# Reading an antibody interface on a fungal ABM domain

A helical tryptophan, flanked by lysines and lying a turn away from an aspartate, is the most distinctive residue of this site. It belongs to an ABM domain-containing protein from Basidiomycota, and the binder is an antibody Fv. All structures and outcomes here are computed, and none has been confirmed by experiment.

Target sequence: MVYTIIVHLKAKDLDSAEKIAWKLVDAATVYRKDKEQLGWLVHRDPKDPLKFAIVERFVNEASQKYHLENPYWLTFDPYVIPLLDGPMDLTRWEELPVPEPNQDSFEAGQKAQ

Starting antibody: VH: EVQLQQSGPELVQPGASVKISCKTSGYTFIYLAIHWVKQSHGKSLEWIGGISVRRDVISYKQSFKDKATLTVDKSSSTAYMELNSLTSEDSAVYYCATQNYAYWGQGTLVTVSA VL: DILLTQSPAILSVSPGERVSFSCRASQSVKRRFHWFQQRINGSPRLLIEYAKWLASGIPSRFSGSGSGTDFTLTINSVESEDIADYYCQQFSSSSLTFGSGTKLEIK

In silico complex, binder last:
């Protein structure tokens, strides 16, 4: 089962938020290359510039070990955590299996034309 | 502010081991990552490894994997580095640092007698 | 490992002069790069984080620039308290490395 982690973050202030935004983008360019990483996606709340979300998708729960072994965390957590207003809110999910588009009758029917 | 207080100087014989402490204060310990850095006399800084309390993981520079062992004691908010099988090449000042290198300990001099 | 080459090994300048320190990486580190100051008998002190952001408590006469492989630390008007060794650091891959340092001397 694809294993998903969703992390919510809130910056202390706007200056901290800009540093967090930059660090999140930089982290995405590193973590997206982790073995068995299906996506490491970073988001900013469109209405609250202090709020961010990370969606991390792994092949399975055990796949997280490759992300944890990436030494980039040595500079990520110690930089980001002091800039936050409170702790990260981390939740863990098993992704519901949605059929690939080629098995979807809508998409398959269009191609047959 | 975050403060890092390291243990005092060590004079040791070749082949022995030494354990350096790095006591932290001024921030929640579980959120720290502690880096260890070697500086030989008159030379540059060399990263040894780092340990994250929150993630419960350790990373070592390849050349130090068989030399150094990093641990933490959460109850005392203290990080440790043990150096084994000491030789004269291990004589150096050793630093701990945290919060993306913004805070450094005062350094611990290790001298391996010839 | 990514090699960091600092040049020159020694800079000798007069008070009030502008000085620049160079650090070159053997491959791109983007902006995953710091500058440090170390005075005699002192611990390293973070000056510039992520190549260009001034660290907390650092005077505005210090600045950093560059991205990728070529990085510069500048002191706009050198003061006597700036006598120190200066180190660059990268953390872009599975290891962290420091440059060999540049010594700043005041004439």
């Amino acid at each position: 089962m694809v294993y998903t982690i969703i992390v919510h973050l809130k910056a202390k202030d706007l200056d901290s938020a800009e540093k967090i935004a930059w660090k999140l983008v930089d982290a995405a360019t590193v973590y997206r290359k982790d073995k068995e990483q299906l996506g490491w996606l970073v988001h900013r709340d469109p209405k609250d510039p202090l709020k961010f979300a990370i969606v991390e998708r792994f092949v399975n729960e055990a796949s997280q070990k490759y992300h944890l072994e990436n030494p980039y965390w040595l500079t990520f957590d110690p930089y980001v955590i002091p800039l936050l207003d409170g702790p990260m809110d981390l939740t863990r999910w098993e992704e519901l299996p949605v059929p690939e588009p080629n098995q979807d009758s809508f998409e398959a029917g269009q191609k047959a034309q | 502010e975050v403060q890092l207080q390291q243990s005092g100087p060590e004079l040791v014989q070749p082949g022995a081991s030494v354990k350096i402490s790095c006591k932290t204060s001024g921030y929640t310990f579980i959120y720290l990552a502690i880096h260890w850095v070697k500086q030989s006399h008159g030379k540059s800084l060399e990263w040894i490894g780092g340990i994250s309390v929150r993630r419960d993981v350790i990373s070592y520079k390849q050349s130090f994997k068989d030399k150094a062992t990093l641990t933490v004691d959460k109850s005392s908010s203290t990080a440790y580095m043990e150096l084994n099988s000491l030789t004269s090449e291990d004589s150096a000042v050793y630093y701990c640092a945290t919060q993306n290198y913004a805070y450094w300990g005062q350094g611990t001099l290790v001298t391996v007698s010839a | 490992d990514i090699l960091l080459t600092q040049s020159p090994a020694i800079l000798s300048v007069s008070p009030g002069e502008r000085v620049s320190f160079s650090c070159r990486a053997s491959q791109s580190v983007k902006r995953r790069f710091h500058w440090f100051q170390q005075r005699i008998n002192g611990s390293p002190r973070l000056l510039i984080e992520y190549a260009k952001w001034l660290a907390s408590g650092i005077p505005s006469r210090f600045s950093g620039s560059g991205s990728g492989t070529d990085f510069t630390l500048t002191i706009n008007s050198v003061e006597s308290e700036d006598i120190a060794d200066y180190y660059c650091q990268q953390f872009s891959s599975s290891s962290l490395t420091f440059g060999s340092g540049t010594k700043l001397e005041i004439k």

Residues are numbered sequentially along each chain. In the starting model, the light chain meets the target helix around W22 and D26 and reaches across to Y79, while the heavy chain covers target residues W73 to P82. Each mutant is built from and compared with the reference, the best design so far.

## 1. Light-chain K30S and R31Y

In CDR-L1, K30 grazes target T29 and R31 packs against target W22. What is the likely effect of K30S with R31Y?

Likely a large loss in binding. The mutant cannot be placed on the target with confidence. Both substitutions remove positive charge near target D26, which may matter, but their effects cannot be separated.

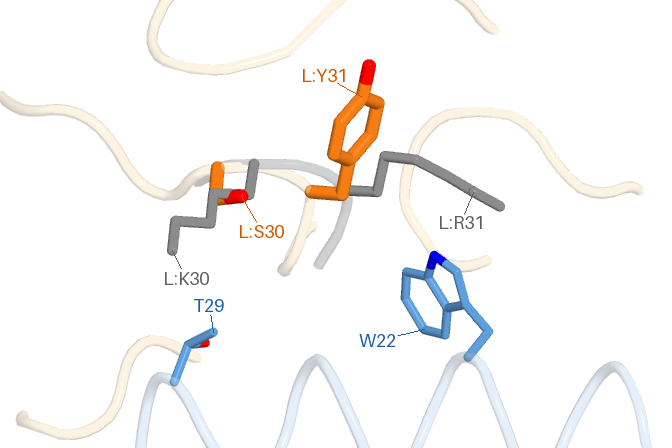
Light-chain K30S and R31Y near target W22 and T29, with old side chains in gray, new ones in orange and target residues in blue. Dashes in these pictures mark polar contacts in a single prediction; the text goes by what most predictions agree on, which may be fewer bonds.

## 2. Light-chain S94D

S94, in CDR-L3, rests against target P71. Does the model suggest that S94D favours binding or disfavours it?

Neither, it seems. Aspartate only brushes P71, so the original contact probably contributes little. The reference keeps its serine.

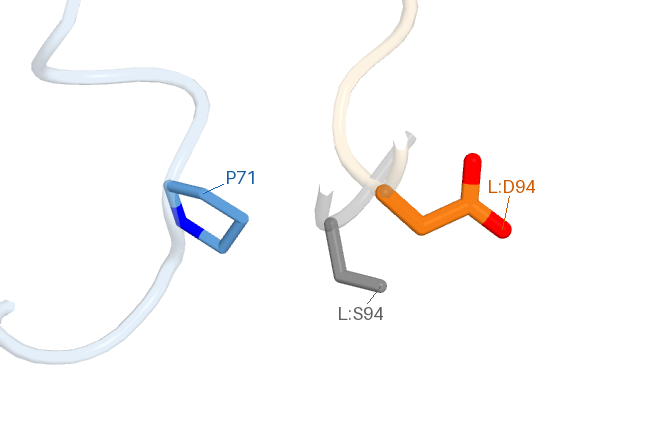
Light-chain S94D beside target P71.

## 3. Light-chain W53R

W53, in CDR-L2, lies against target K19 and W22. Is W53R predicted to be a better binder, a worse binder or equivalent?

A worse binder, with no reliable pose. Arginine gives up a broad aromatic surface and would bring positive charge close to K19, and either could explain the loss. Tryptophan stays.

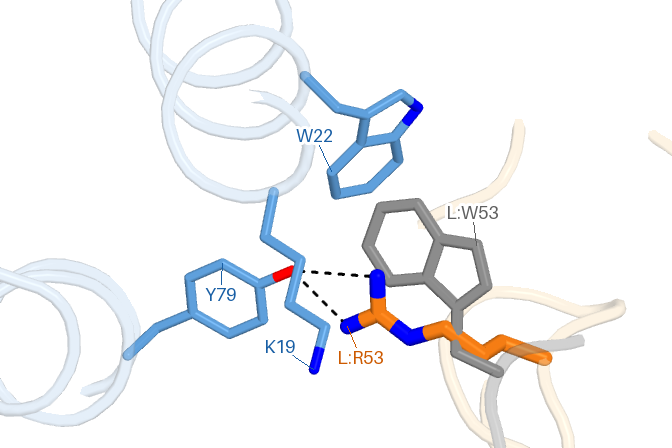
Light-chain W53R with target K19, W22 and Y79.

## 4. Light-chain K30R

K30 makes only a glancing contact with target T29. Which way does the predicted affinity move with K30R?

Sharply upward. R30 forms a salt bridge with target D26, which already pairs with light-chain R32. The charge is unchanged, so arginine's longer reach and broader hydrogen-bonding tip probably make the difference.

The heavy chain also readjusts. Its A33 gains packing on target L74, while its H35 loses a hydrogen bond to the L74 backbone, its W47 leaves L74 and its S52 leaves target W73. This mutant becomes the reference.

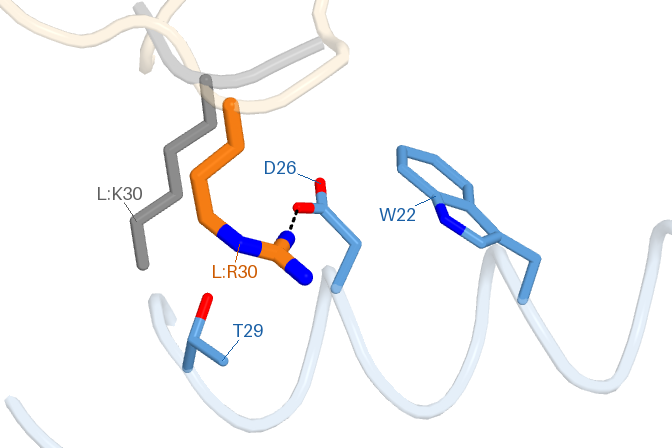
Light-chain K30R with target W22, D26 and T29.

## 5. Heavy-chain Y31D

Y31, in CDR-H1, packs against target I81. Would Y31D be expected to disrupt binding?

No, it enhances predicted binding and is carried forward. D31 still packs against I81, so the aromatic ring appears dispensable. The contacts do not explain why aspartate does better.

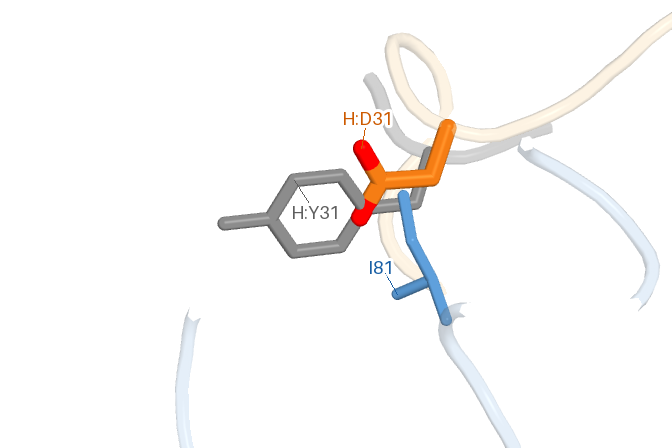
Heavy-chain Y31D beside target I81.

## 6. Heavy-chain L32G and light-chain R31I

Heavy-chain L32 skims target P78, and light-chain R31 lies against target W22. Do L32G and R31I make the modelled antibody stickier?

No, much less sticky, and no dependable pose emerges. Arginine can lay its flat, charged tip over a tryptophan ring, which isoleucine cannot imitate, and glycine may loosen CDR-H1. As in mutant 1, R31 changes alongside another residue, so its role remains unproven. Neither substitution is kept.

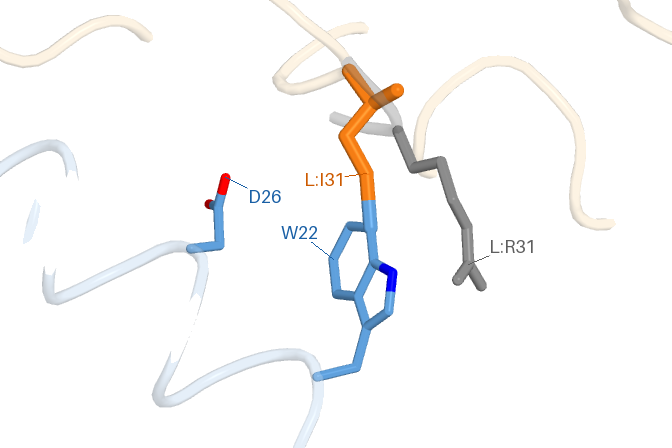
Light-chain R31I with target W22 and D26.

## 7. Heavy-chain D31S

The reference's D31 packs against target I81. What is the likely effect of D31S?

Likely a large loss in binding, so aspartate stays. Serine hardly reaches I81, and heavy-chain V57 loses its contact with target E69. Gains elsewhere do not compensate: heavy-chain A33 meets target W73, and heavy-chain H35 and W47 recover their earlier contacts with target L74. Since tyrosine and aspartate both pack on I81, serine may simply be too small.

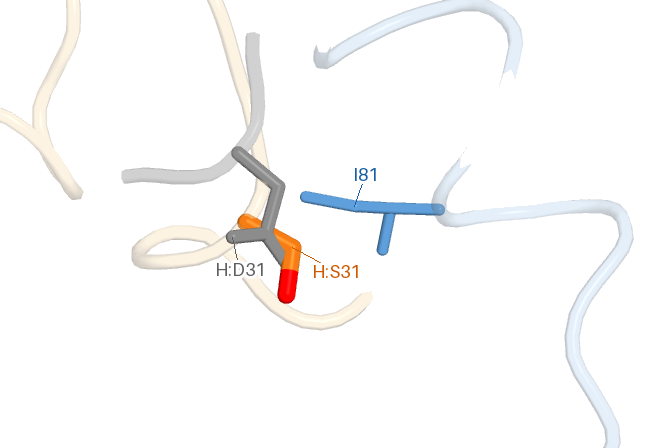
Heavy-chain D31S beside target I81.

## 8. Light-chain R32Y

R32, in CDR-L1, packs against target D26, forms a salt bridge with it and hydrogen-bonds to target T29. Is R32Y predicted to favour binding or disfavour it?

It strongly disfavours it, leaving the pose uncertain. Tyrosine can donate a hydrogen bond but cannot supply the positive charge that probably anchors this position to D26. Arginine is retained.

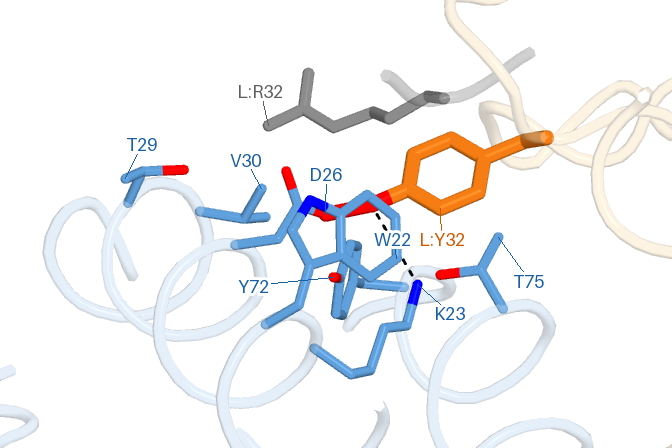
Light-chain R32Y among target W22, K23, D26, T29, V30, Y72 and T75.

## 9. Light-chain W53D

In the current reference, W53 covers target E18, K19 and W22. Does W53D give a better, worse or equivalent binder in the model?

A much worse binder. D53 holds no lasting contact with the target, and the pose shifts. Heavy-chain D31, A33 and V57 come away from target I81, L74 and E69 respectively, while heavy-chain W47 meets target P71 and L74, and heavy-chain S52 meets target W73.

Replacements of both charges have now fared poorly, which suggests that the large aromatic surface is what counts. W53 remains.

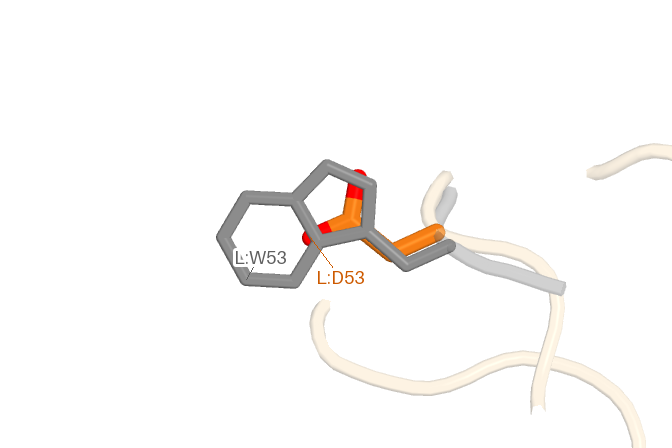
Light-chain W53D, with the old binder laid onto the new pose and no target residue near enough to draw.

## 10. Heavy-chain Y27W and light-chain E49Y

Heavy-chain Y27, in CDR-H1, lightly touches target I81 and P82. Light-chain E49, a framework residue, forms a salt bridge with target K19 and both packs against and hydrogen-bonds to target Y79. Which way does the predicted affinity move with Y27W and E49Y?

Steeply downward, with no trustworthy pose. Losing the charge opposite K19 is a plausible cause, although the bulkier W27 could also be responsible. The reference is unchanged.

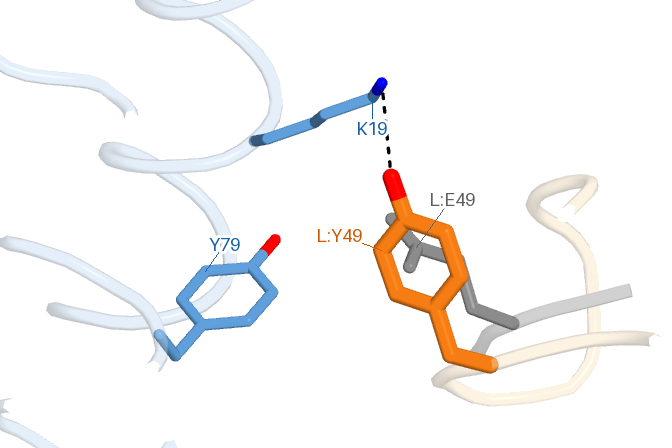
Light-chain E49Y with target K19 and Y79.

## 11. Heavy-chain S59T and light-chain R30N

Heavy-chain S59, in CDR-H2, brushes target P71 and L74. Light-chain R30 packs against target D26 and forms a salt bridge with it. Would S59T with R30N be expected to disrupt binding?

Yes, predicted binding weakens, and the pair is dropped. T59 now packs on P71, but the short, neutral N30 scarcely meets D26. The lost salt bridge is the likelier cause given mutant 4, though neither substitution is tested alone.

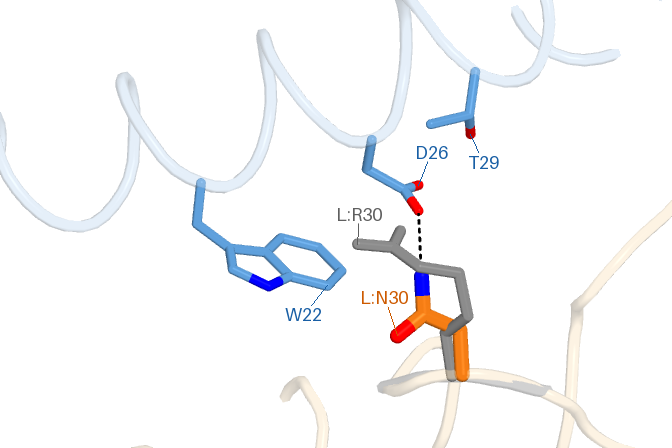
Light-chain R30N with target W22, D26 and T29.

## 12. Heavy-chain N100V and light-chain A55Q

Heavy-chain N100, in CDR-H3, packs against target T75 and Y79. Light-chain A55, in CDR-L2, has no consistent target contact. Do N100V and A55Q make the modelled antibody stickier?

Yes, stickier, and both enter the reference. V100 keeps the old contacts and adds target P78, while Q55 still makes no stable contact. A nonpolar side chain plausibly suits the proline and tyrosine rings, but the gain can be credited only to the pair.

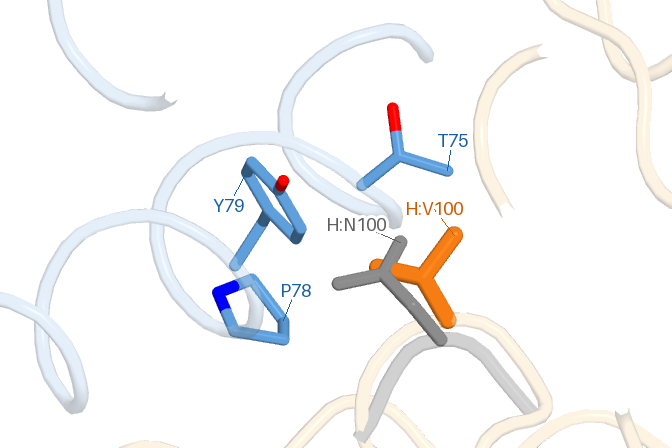
Heavy-chain N100V with target T75, P78 and Y79.

## 13. Heavy-chain I51W

I51, in CDR-H2, just grazes target L74. What is the likely effect of I51W?

Likely no real change in binding. Tryptophan also only grazes L74, so its extra bulk probably lies away from the interface. Heavy-chain S52 gains packing on L74 and heavy-chain V57 on target W73, without clear benefit. Isoleucine stays.

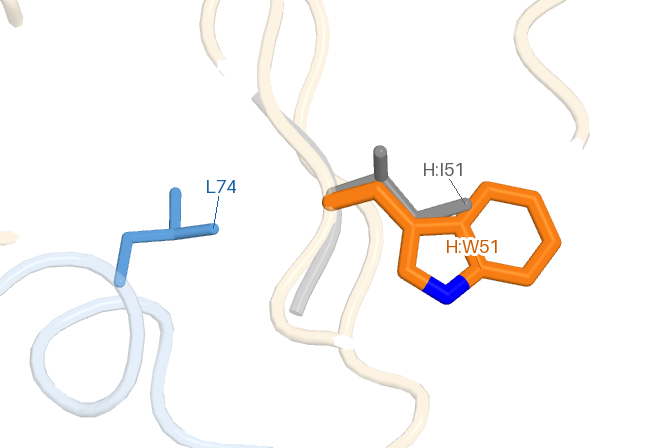
Heavy-chain I51W beside target L74.

## 14. Heavy-chain R55K and light-chain S93G

Heavy-chain R55, in CDR-H2, packs against target W73 and forms a salt bridge with target D77. Light-chain S93, in CDR-L3, faintly touches target V30. Are R55K and S93G predicted to favour binding or disfavour it?

They disfavour it heavily and are not kept. K55 preserves both interactions, G93 loses touch with the target, and light-chain R30 stops packing against target D26. These modest changes do not explain so large a drop. Lysine may stack less well on W73, or glycine may make CDR-L3 too flexible.

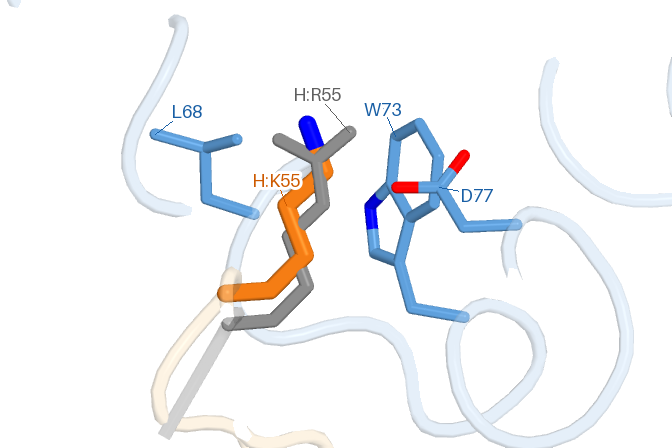
Heavy-chain R55K with target L68, W73 and D77.

## 15. Light-chain L96F

L96, in CDR-L3, makes no persistent contact with the target. Is L96F predicted to be a better binder, a worse binder or equivalent?

Equivalent. The phenylalanine ring reaches target T75, but the added contact apparently contributes little, and the reference keeps leucine.

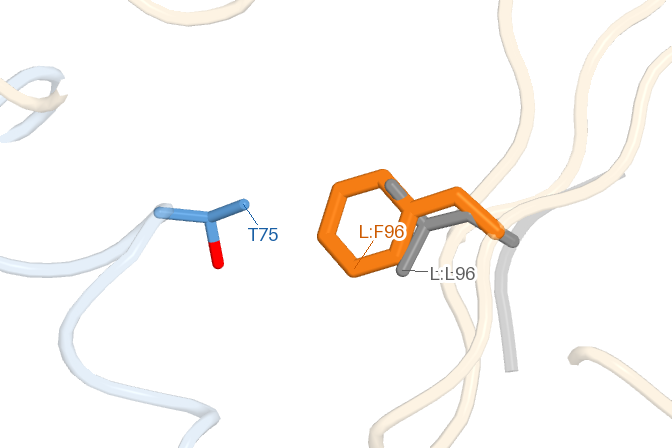
Light-chain L96F beside target T75.

## The resulting design

The best design is mutant 12, which carries light-chain K30R and A55Q with heavy-chain Y31D and N100V. It is predicted to bind far better than the starting antibody, and its interface is modelled with confidence.

Final antibody: VH: EVQLQQSGPELVQPGASVKISCKTSGYTFIDLAIHWVKQSHGKSLEWIGGISVRRDVISYKQSFKDKATLTVDKSSSTAYMELNSLTSEDSAVYYCATQVYAYWGQGTLVTVSA VL: DILLTQSPAILSVSPGERVSFSCRASQSVRRRFHWFQQRINGSPRLLIEYAKWLQSGIPSRFSGSGSGTDFTLTINSVESEDIADYYCQQFSSSSLTFGSGTKLEIK

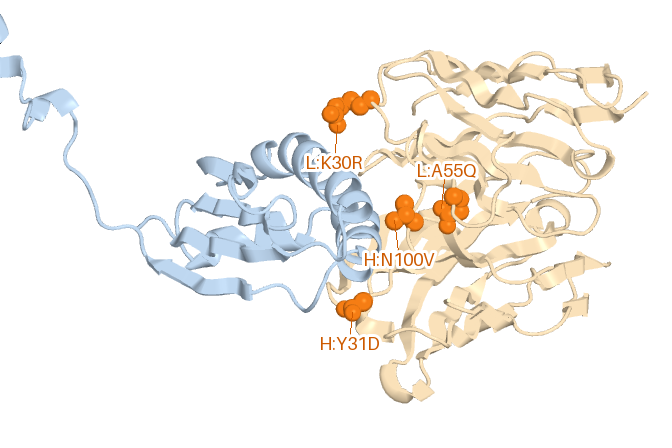
The whole final complex, with the target in pale blue, the binder in pale orange and side chains that differ from the start as orange spheres.

## What this target wants

The predictions favour arginines at light-chain 30 and 32, both paired with target D26, and a large aromatic at light-chain 53 over target E18, K19 and W22. Light-chain Y50 also spans target W22, K23 and Y79, although it is never varied. Light-chain R31 on target W22, light-chain E49 opposite target K19, and heavy-chain R55 on target W73 and D77 look worth preserving, but that evidence comes from paired substitutions.

Along the target's other helical stretch, the predictions favour aspartate at heavy-chain 31 beside I81. They more tentatively favour valine at heavy-chain 100 against T75, P78 and Y79, tested only together with light-chain Q55.

They argue against removing positive charge opposite target D26, replacing light-chain W53 with a charged residue, or shrinking heavy-chain 31 to serine. Extra bulk at heavy-chain 51 or light-chain 96 and an aspartate at light-chain 94 appear tolerated, but bring no predicted gain.